User: The target is an HTH arsR-type domain-containing protein, possibly just one domain of it: MNLPRPIPAELAELIAARLRVIGDPTRIRLLDVLRDGEQSVQQLTEALGTSQQNASKHLGVLHAAGIVSRRKEGTSAFYAVADKTVYELCEQVCGSLHAQFAELTALVEGAGPVTPARRAG

The starting minibinder is: PSRSELEELLKYLEDRKDEVQDFYDEIDAGSDELDEDDKRILAVLQDIIDELQSAIDAVKEELAQ

Predicted complex (target, then binder):
Amino acid sequence: MNLPRPIPAELAELIAARLRVIGDPTRIRLLDVLRDGEQSVQQLTEALGTSQQNASKHLGVLHAAGIVSRRKEGTSAFYAVADKTVYELCEQVCGSLHAQFAELTALVEGAGPVTPARRAG
Amino acid sequence: PSRSELEELLKYLEDRKDEVQDFYDEIDAGSDELDEDDKRILAVLQDIIDELQSAIDAVKEELAQ
């Protein structure tokens, strides 16, 4: 599906809101662990090294947004990815960042220090 | 979509909005002091609630035709 041109203002608001759901380091790390399949809240907290309360809040946000599904079993909650397109988004952003960092690295290494004049100096 | 399908969609959206609102209220009421992370979470949940309300309004408008 291609973005309309121009993007209607209402659609821009929806896209921005979805990006704000995903745009949190804790939620990105939770989604990363969930690549391995369904995980309990305990497994997710251990993987991230965060409190169970903190992980549960962020998982609740992802669940409210429909990005993960939740299954309760006794006193335990289990989560799985429901919308795998979030990984495609993260991969595109990662690729963009990698290309940008590679360009900056090439500039630093190609010039030596940013001041190759230090070599002349 | 049939009127019956729209009524089912409306019920689903309203139930889901209520569920997200309950979660919002739990976070908002669950601490004597909201830290900055909680404030950001509440803001995102409010976005989701607003989106659900907009969808609810659109379905109601369709049903009124």

Where do they meet?

Advisor: Two binder helices cover a mostly helical site. The target offers a nonpolar patch, including Val21, Val61, Ala64 and Ala65, bordered by charged residues such as Arg20, Asp24, Lys57 and Arg70. All structures and binding effects here are computed estimates that only experiments could confirm.

User: With the starting binder as the baseline, what about tyrosine in place of Asp38 and glutamine in place of Val44?

Advisor: The pair is predicted to be severely damaging, leaving no reliable binding pose. Tyrosine cannot keep Asp38's salt bridge to target Lys57, and glutamine puts a polar group where valine meets target Arg20 and Val21. Either could be responsible.

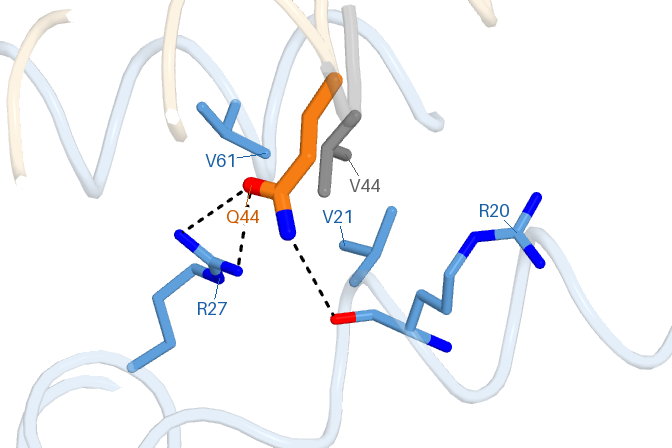
Gln44 near target Arg20, Val21, Arg27 and Val61, with the old side chain gray, the new one orange and target residues blue. Each close-up shows one of several predicted models, with close polar atoms joined by dashes; the discussion ignores those that don't recur across predictions.

User: Glutamate in place of Asp37?

Advisor: It is predicted to be tolerated, with no real gain, so the baseline stays. The longer side chain keeps the hydrogen bond to target His58 and also rests against it, but remains near the like-charged target Asp24.

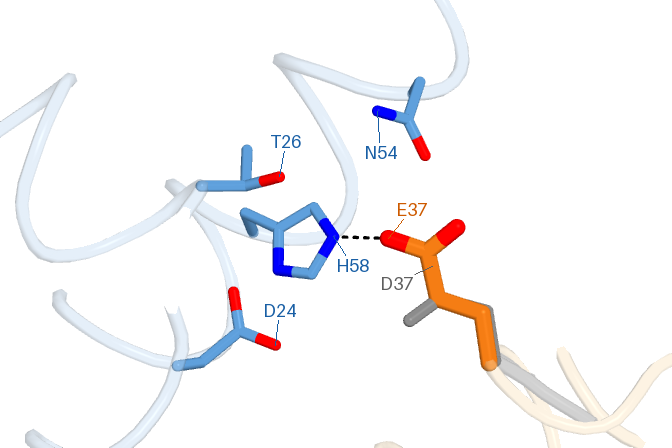
Glutamate replacing Asp37, near target Asp24 and His58.

User: Threonine in place of Asp38?

Advisor: That is predicted to be damaging. The salt bridge to target Lys57 becomes a glancing contact. Binder Ile27 now meets that lysine, but apparently cannot make up for the charge pair.

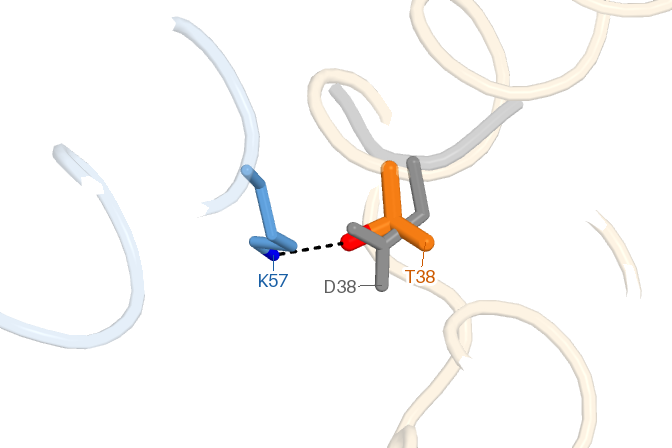
Threonine replacing Asp38, near target Lys57.

User: Phenylalanine in place of both Arg16 and Ile48?

Advisor: This candidate is predicted to be severely damaging, and its placement is uncertain. Phenylalanine cannot reproduce Arg16's hydrogen bond to the backbone of target Ala64, and may be too bulky where Ile48 fits against target Ala64 and Ala65.

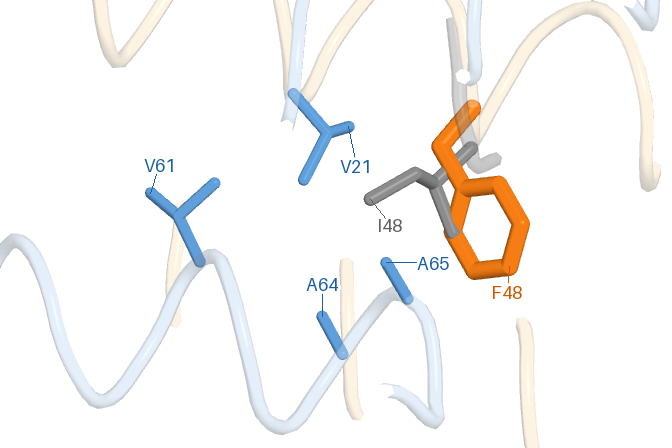
Phenylalanine replacing Ile48, near target Val21, Val61, Ala64 and Ala65.

User: Glutamate in place of both Asp37 and Arg40, with tyrosine in place of Leu52?

Advisor: Together they are predicted to be advantageous, and become the baseline. Glu37 holds target His58. Positions 40 and 52 previously lacked stable contacts; now Glu40 pairs with target Arg27, despite nearby Asp24, and Tyr52 grazes target Ala64. Binder Arg16 also reaches the backbone of target His63. Glu37 alone is neutral, so the other changes probably contribute.

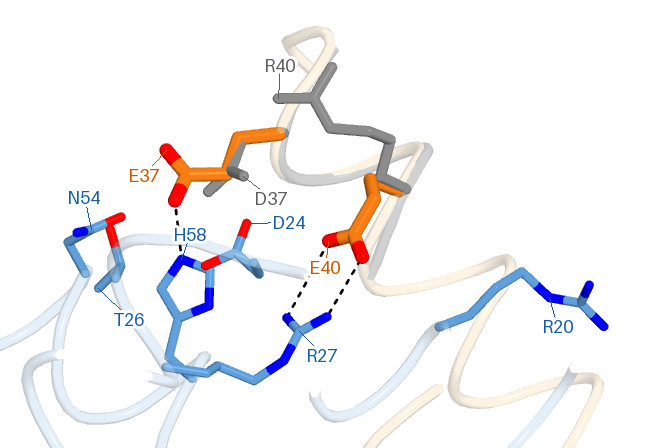
Glu37 and Glu40 near target Asp24, Arg27 and His58.

User: Tyrosine in place of Arg16 and aspartate in place of Glu51?

Advisor: These are predicted to be very damaging. Tyrosine keeps the backbone hydrogen bond to target His63, but only leans against Ala64 where arginine bonds to it. The shorter Asp51 just brushes target Leu14 and Ala17, whereas glutamate lies against Leu14.

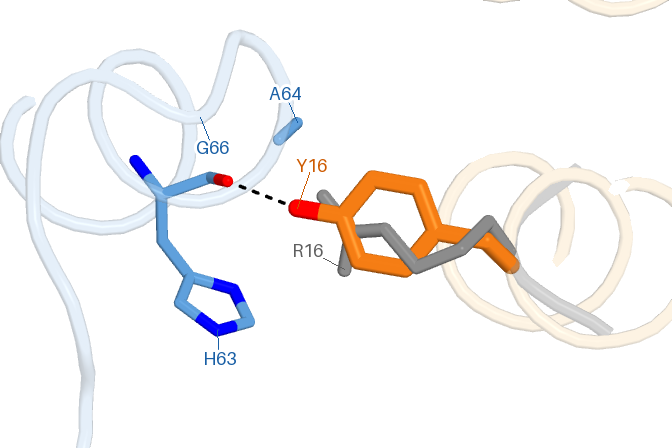
Tyrosine replacing Arg16, near target His63, Ala64 and Gly66.

User: Aspartate in place of Glu37, leucine in place of Glu40 and methionine in place of Leu45?

Advisor: The combination is predicted to be severely damaging. The links from position 37 to target His58 and from 40 to target Arg27 disappear. Met45 keeps target Val61 and adds Ala64, while binder Phe23 loses Val61. The lost polar contacts may matter, but no change is isolated.

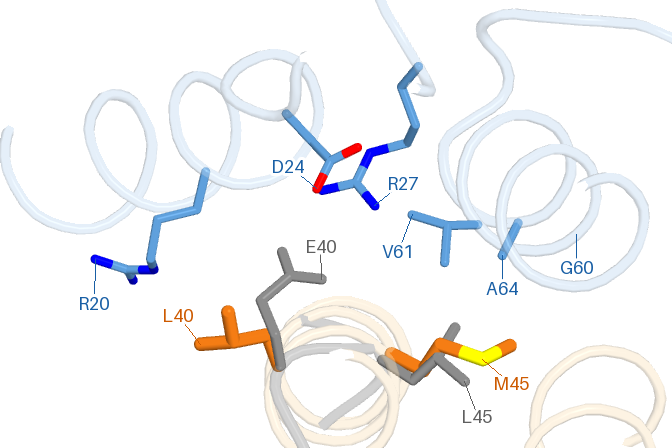
Met45 and Leu40 near target Asp24, Arg27, Val61 and Ala64.

User: Valine in place of both Glu40 and Ile41, with serine in place of Tyr52?

Advisor: This too is predicted to be severely damaging, with no dependable pose. Shortening Ile41 may loosen its fit against target Lys57, His58 and Val61. The charge that pairs with target Arg27 also goes, as does the ring near target Ala64.

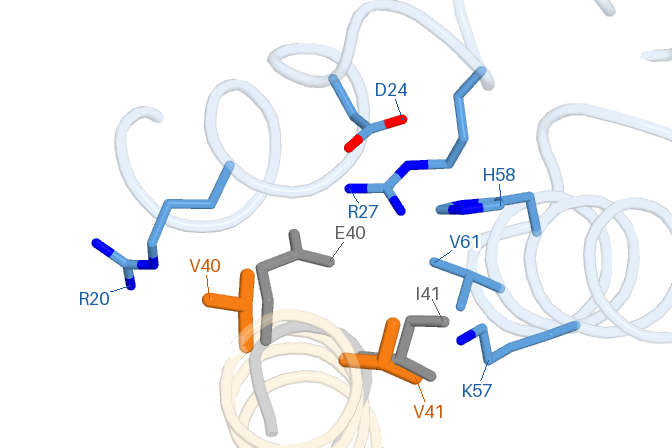
Val41 and Val40 near target Arg27, Lys57, His58 and Val61.

User: Isoleucine in place of Phe23, glutamine in place of Glu37 and glycine in place of Tyr52?

Advisor: They are predicted to be highly damaging, and the binder finds no convincing position. Isoleucine may cover target Lys57, Gly60 and Val61 less well than a flat ring. Glutamine could alter the bond to target His58, and glycine tends to destabilize helices.

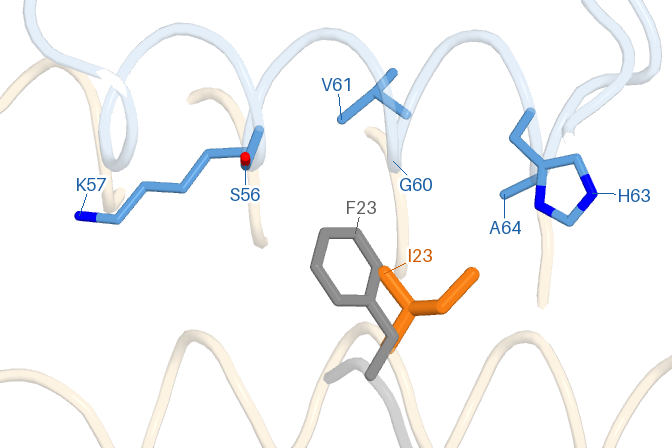
Isoleucine replacing Phe23, near target Lys57, Gly60 and Val61.

User: Threonine in place of Val20 and glutamate in place of Asp47?

Advisor: This pair is predicted to be advantageous and joins the baseline. Thr20 sits against target Ala64, as valine does. Glu47 keeps the salt bridge to target Arg20 and now lies along it instead of Ala17. Binder Tyr52 gains a hydrogen bond to the Ala64 backbone, though binder Phe23 and Val44 lose target Val61 and Arg20, respectively. Neither change can be credited alone.

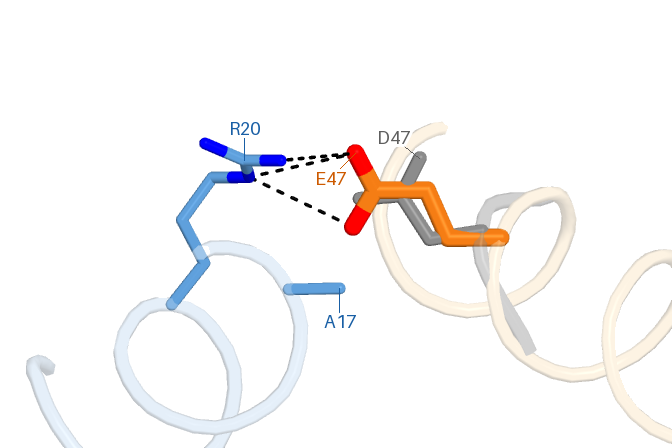
Glutamate replacing Asp47, near target Ala17 and Arg20.

User: Tyrosine in place of Ser54?

Advisor: It is predicted to be tolerated but neutral, and is not kept. Serine has no lasting contact, while tyrosine touches and hydrogen-bonds to target Glu10. An exposed bond at the rim may add little over bonding to water.

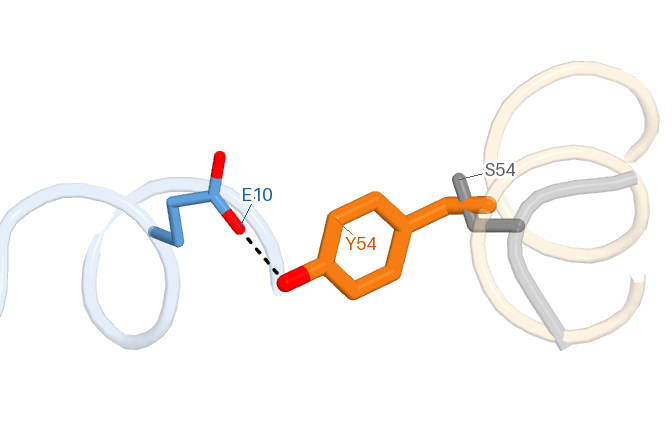
Tyrosine replacing Ser54, near target Glu10.

User: Lysine in place of Ile41 and methionine in place of Ile48?

Advisor: That is predicted to be severely damaging, without a trustworthy pose. Lysine brings positive charge to a snug spot beside target Lys57 and Val61. Flexible methionine may fit target Val21, Ala64 and Ala65 less well than isoleucine.

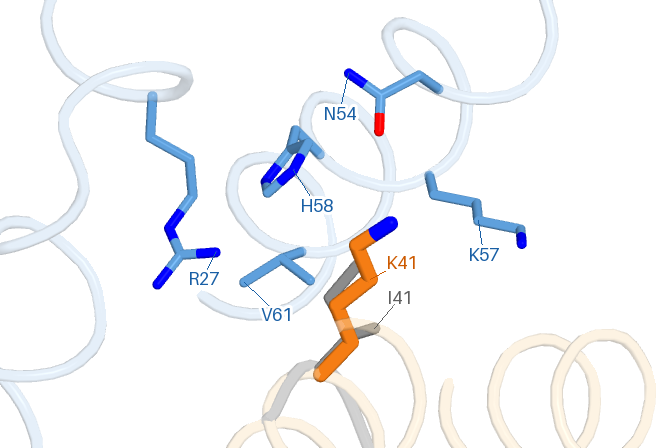
Lysine replacing Ile41, laid onto the earlier design's pose, near target Lys57, His58 and Val61.

User: Arginine back in place of Glu40?

Advisor: The reversal is predicted to be tolerated, making little difference, and Glu40 stays. Arginine loses both the salt bridge to target Arg27 and the repulsion from target Asp24, effects that may roughly cancel.

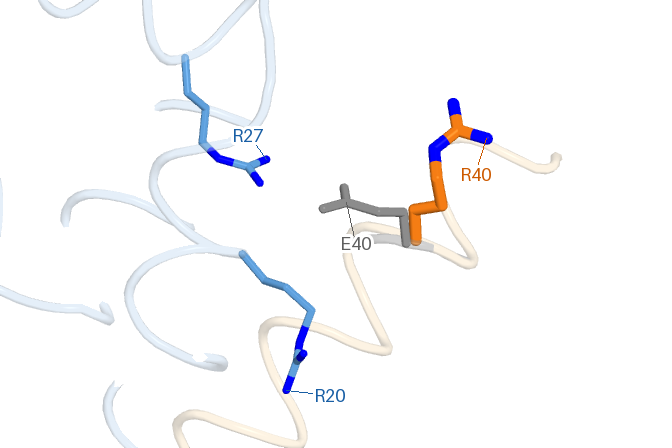
Arginine replacing Glu40, near target Arg20 and Arg27.

User: Alanine in place of Ile48?

Advisor: By itself, this change is predicted to be severely damaging. Isoleucine spans target Val21, Ala64 and Ala65, whereas alanine scarcely reaches Ala64. Binder Val44 picks up target Val61, but the patch is probably left underfilled.

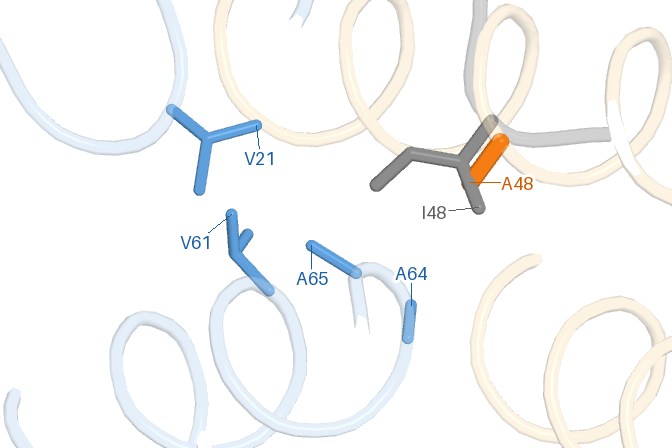
Alanine replacing Ile48, near target Val21, Val61, Ala64 and Ala65.

User: Arginine in place of Leu9?

Advisor: It is predicted to be advantageous, so Arg9 enters the baseline. Neither side chain of this first-helix position engages the target, and the contacts do not explain the gain.

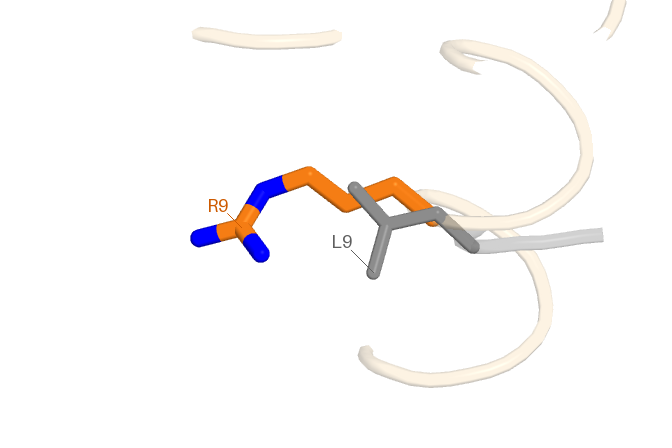
Arginine replacing Leu9, with no target residue close enough to draw.

User: Arginine in place of Glu19, and isoleucine in place of both Val44 and Glu51?

Advisor: The set is predicted to be damaging. Arg19 forfeits the salt bridge to target Arg70. Ile44 only skims its neighbors, including target Val21, which valine contacts firmly, while Ile51 retains target Leu14. Binder Glu40 also loses target Arg27, so several causes are possible.

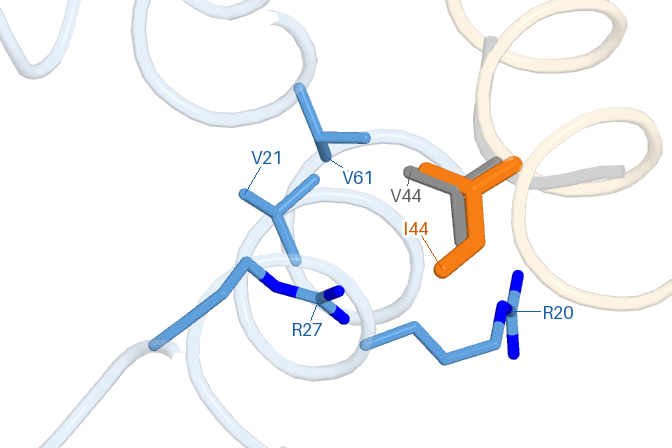
Isoleucine replacing Val44, near target Arg20, Val21, Arg27 and Val61.

User: Serine in place of Arg16, histidine in place of Glu19 and tyrosine in place of Phe23?

Advisor: These are predicted to be very damaging. Position 16 loses its hydrogen bonds to target His63 and Ala64, and 19 its pairing with target Arg70. Tyr23 keeps target Gly60 and trades Lys57 for a bond to His63, which apparently does not compensate.

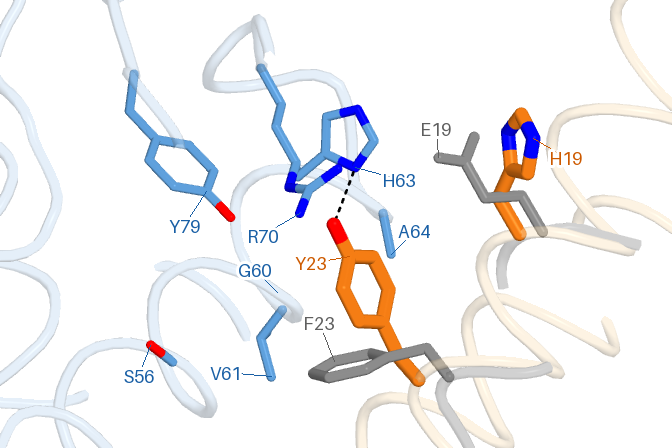
Tyr23 and His19 near target Gly60, His63 and Arg70.

User: Lysine in place of Glu47?

Advisor: Reversing this charge is predicted to be damaging. Lysine pairs with target Glu13 but gives up target Ala17 and the salt bridge to Arg20, suggesting that Arg20 is the more valuable partner.

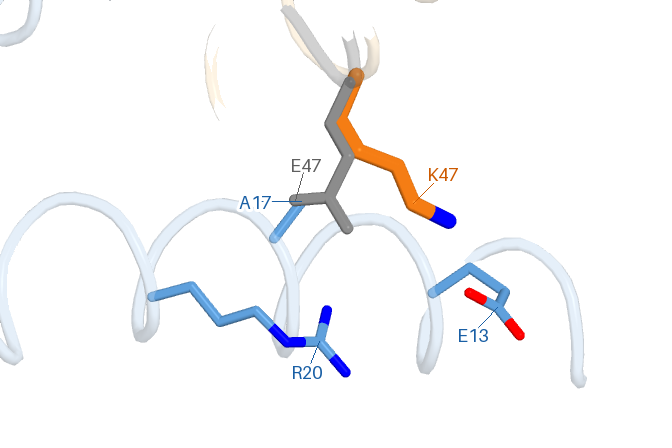
Lysine replacing Glu47, near target Glu13, Ala17 and Arg20.

User: Aspartate in place of Glu37 and leucine in place of Tyr52?

Advisor: Restoring these starting residues is predicted to be damaging. Asp37 still bonds to target His58, but less snugly and near target Asp24. Leu52 loses the backbone bond to target Ala64, and binder Arg16 lets go of target His63. Since the position 37 swap is neutral in the starting design, losing Tyr52 is the likelier cause.

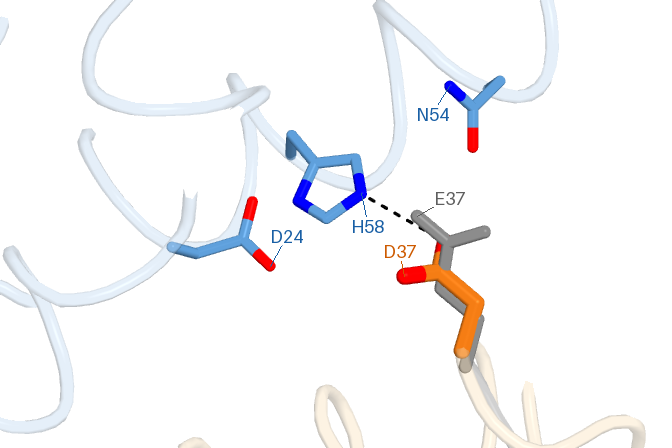
Aspartate replacing Glu37, near target Asp24, Asn54 and His58.

User: Which design comes out best overall?

Advisor: The baseline carrying Arg9, Thr20, Glu37, Glu40, Glu47 and Tyr52 has a confidently modelled interface and is predicted to bind far better than the start: PSRSELEERLKYLEDRKDETQDFYDEIDAGSDELDEEDKEILAVLQEIIDEYQSAIDAVKEELAQ

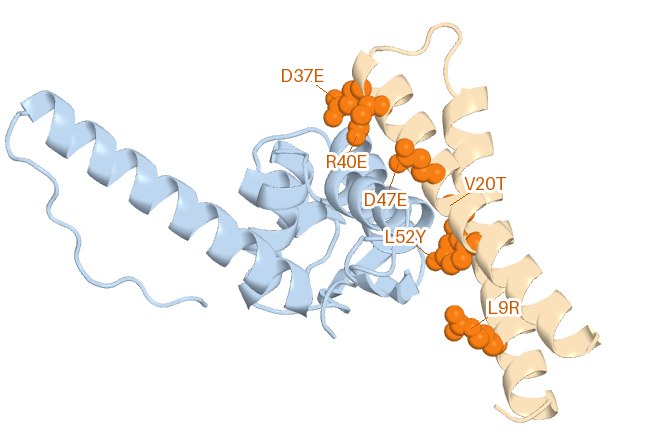
The final complex, with the target pale blue, the binder pale orange and side chains that differ from the start as orange spheres.

User: What does this target want from a binder?

Advisor: The predictions favor a closely fitted nonpolar center. The clearest case is binder Ile48, covering target Val21, Ala64 and Ala65. Binder Phe23, Ile41, Val44 and Leu45 complete the center, though they are changed only in combinations.

Around it, they favor acids at binder positions 38 and 47, facing target Lys57 and Arg20, and probably at 19, facing Arg70. Binder Arg16 and Tyr52 appear useful as hydrogen-bond donors to the target backbone around His63 and Ala64, with Glu37 holding target His58. Positions 40 and 54 are more permissive, and Arg9 is favored without any contact.

They argue against shrinking Ile48, removing the charge at 38 or reversing it at 47, and more tentatively against putting polar or bulkier side chains into the center.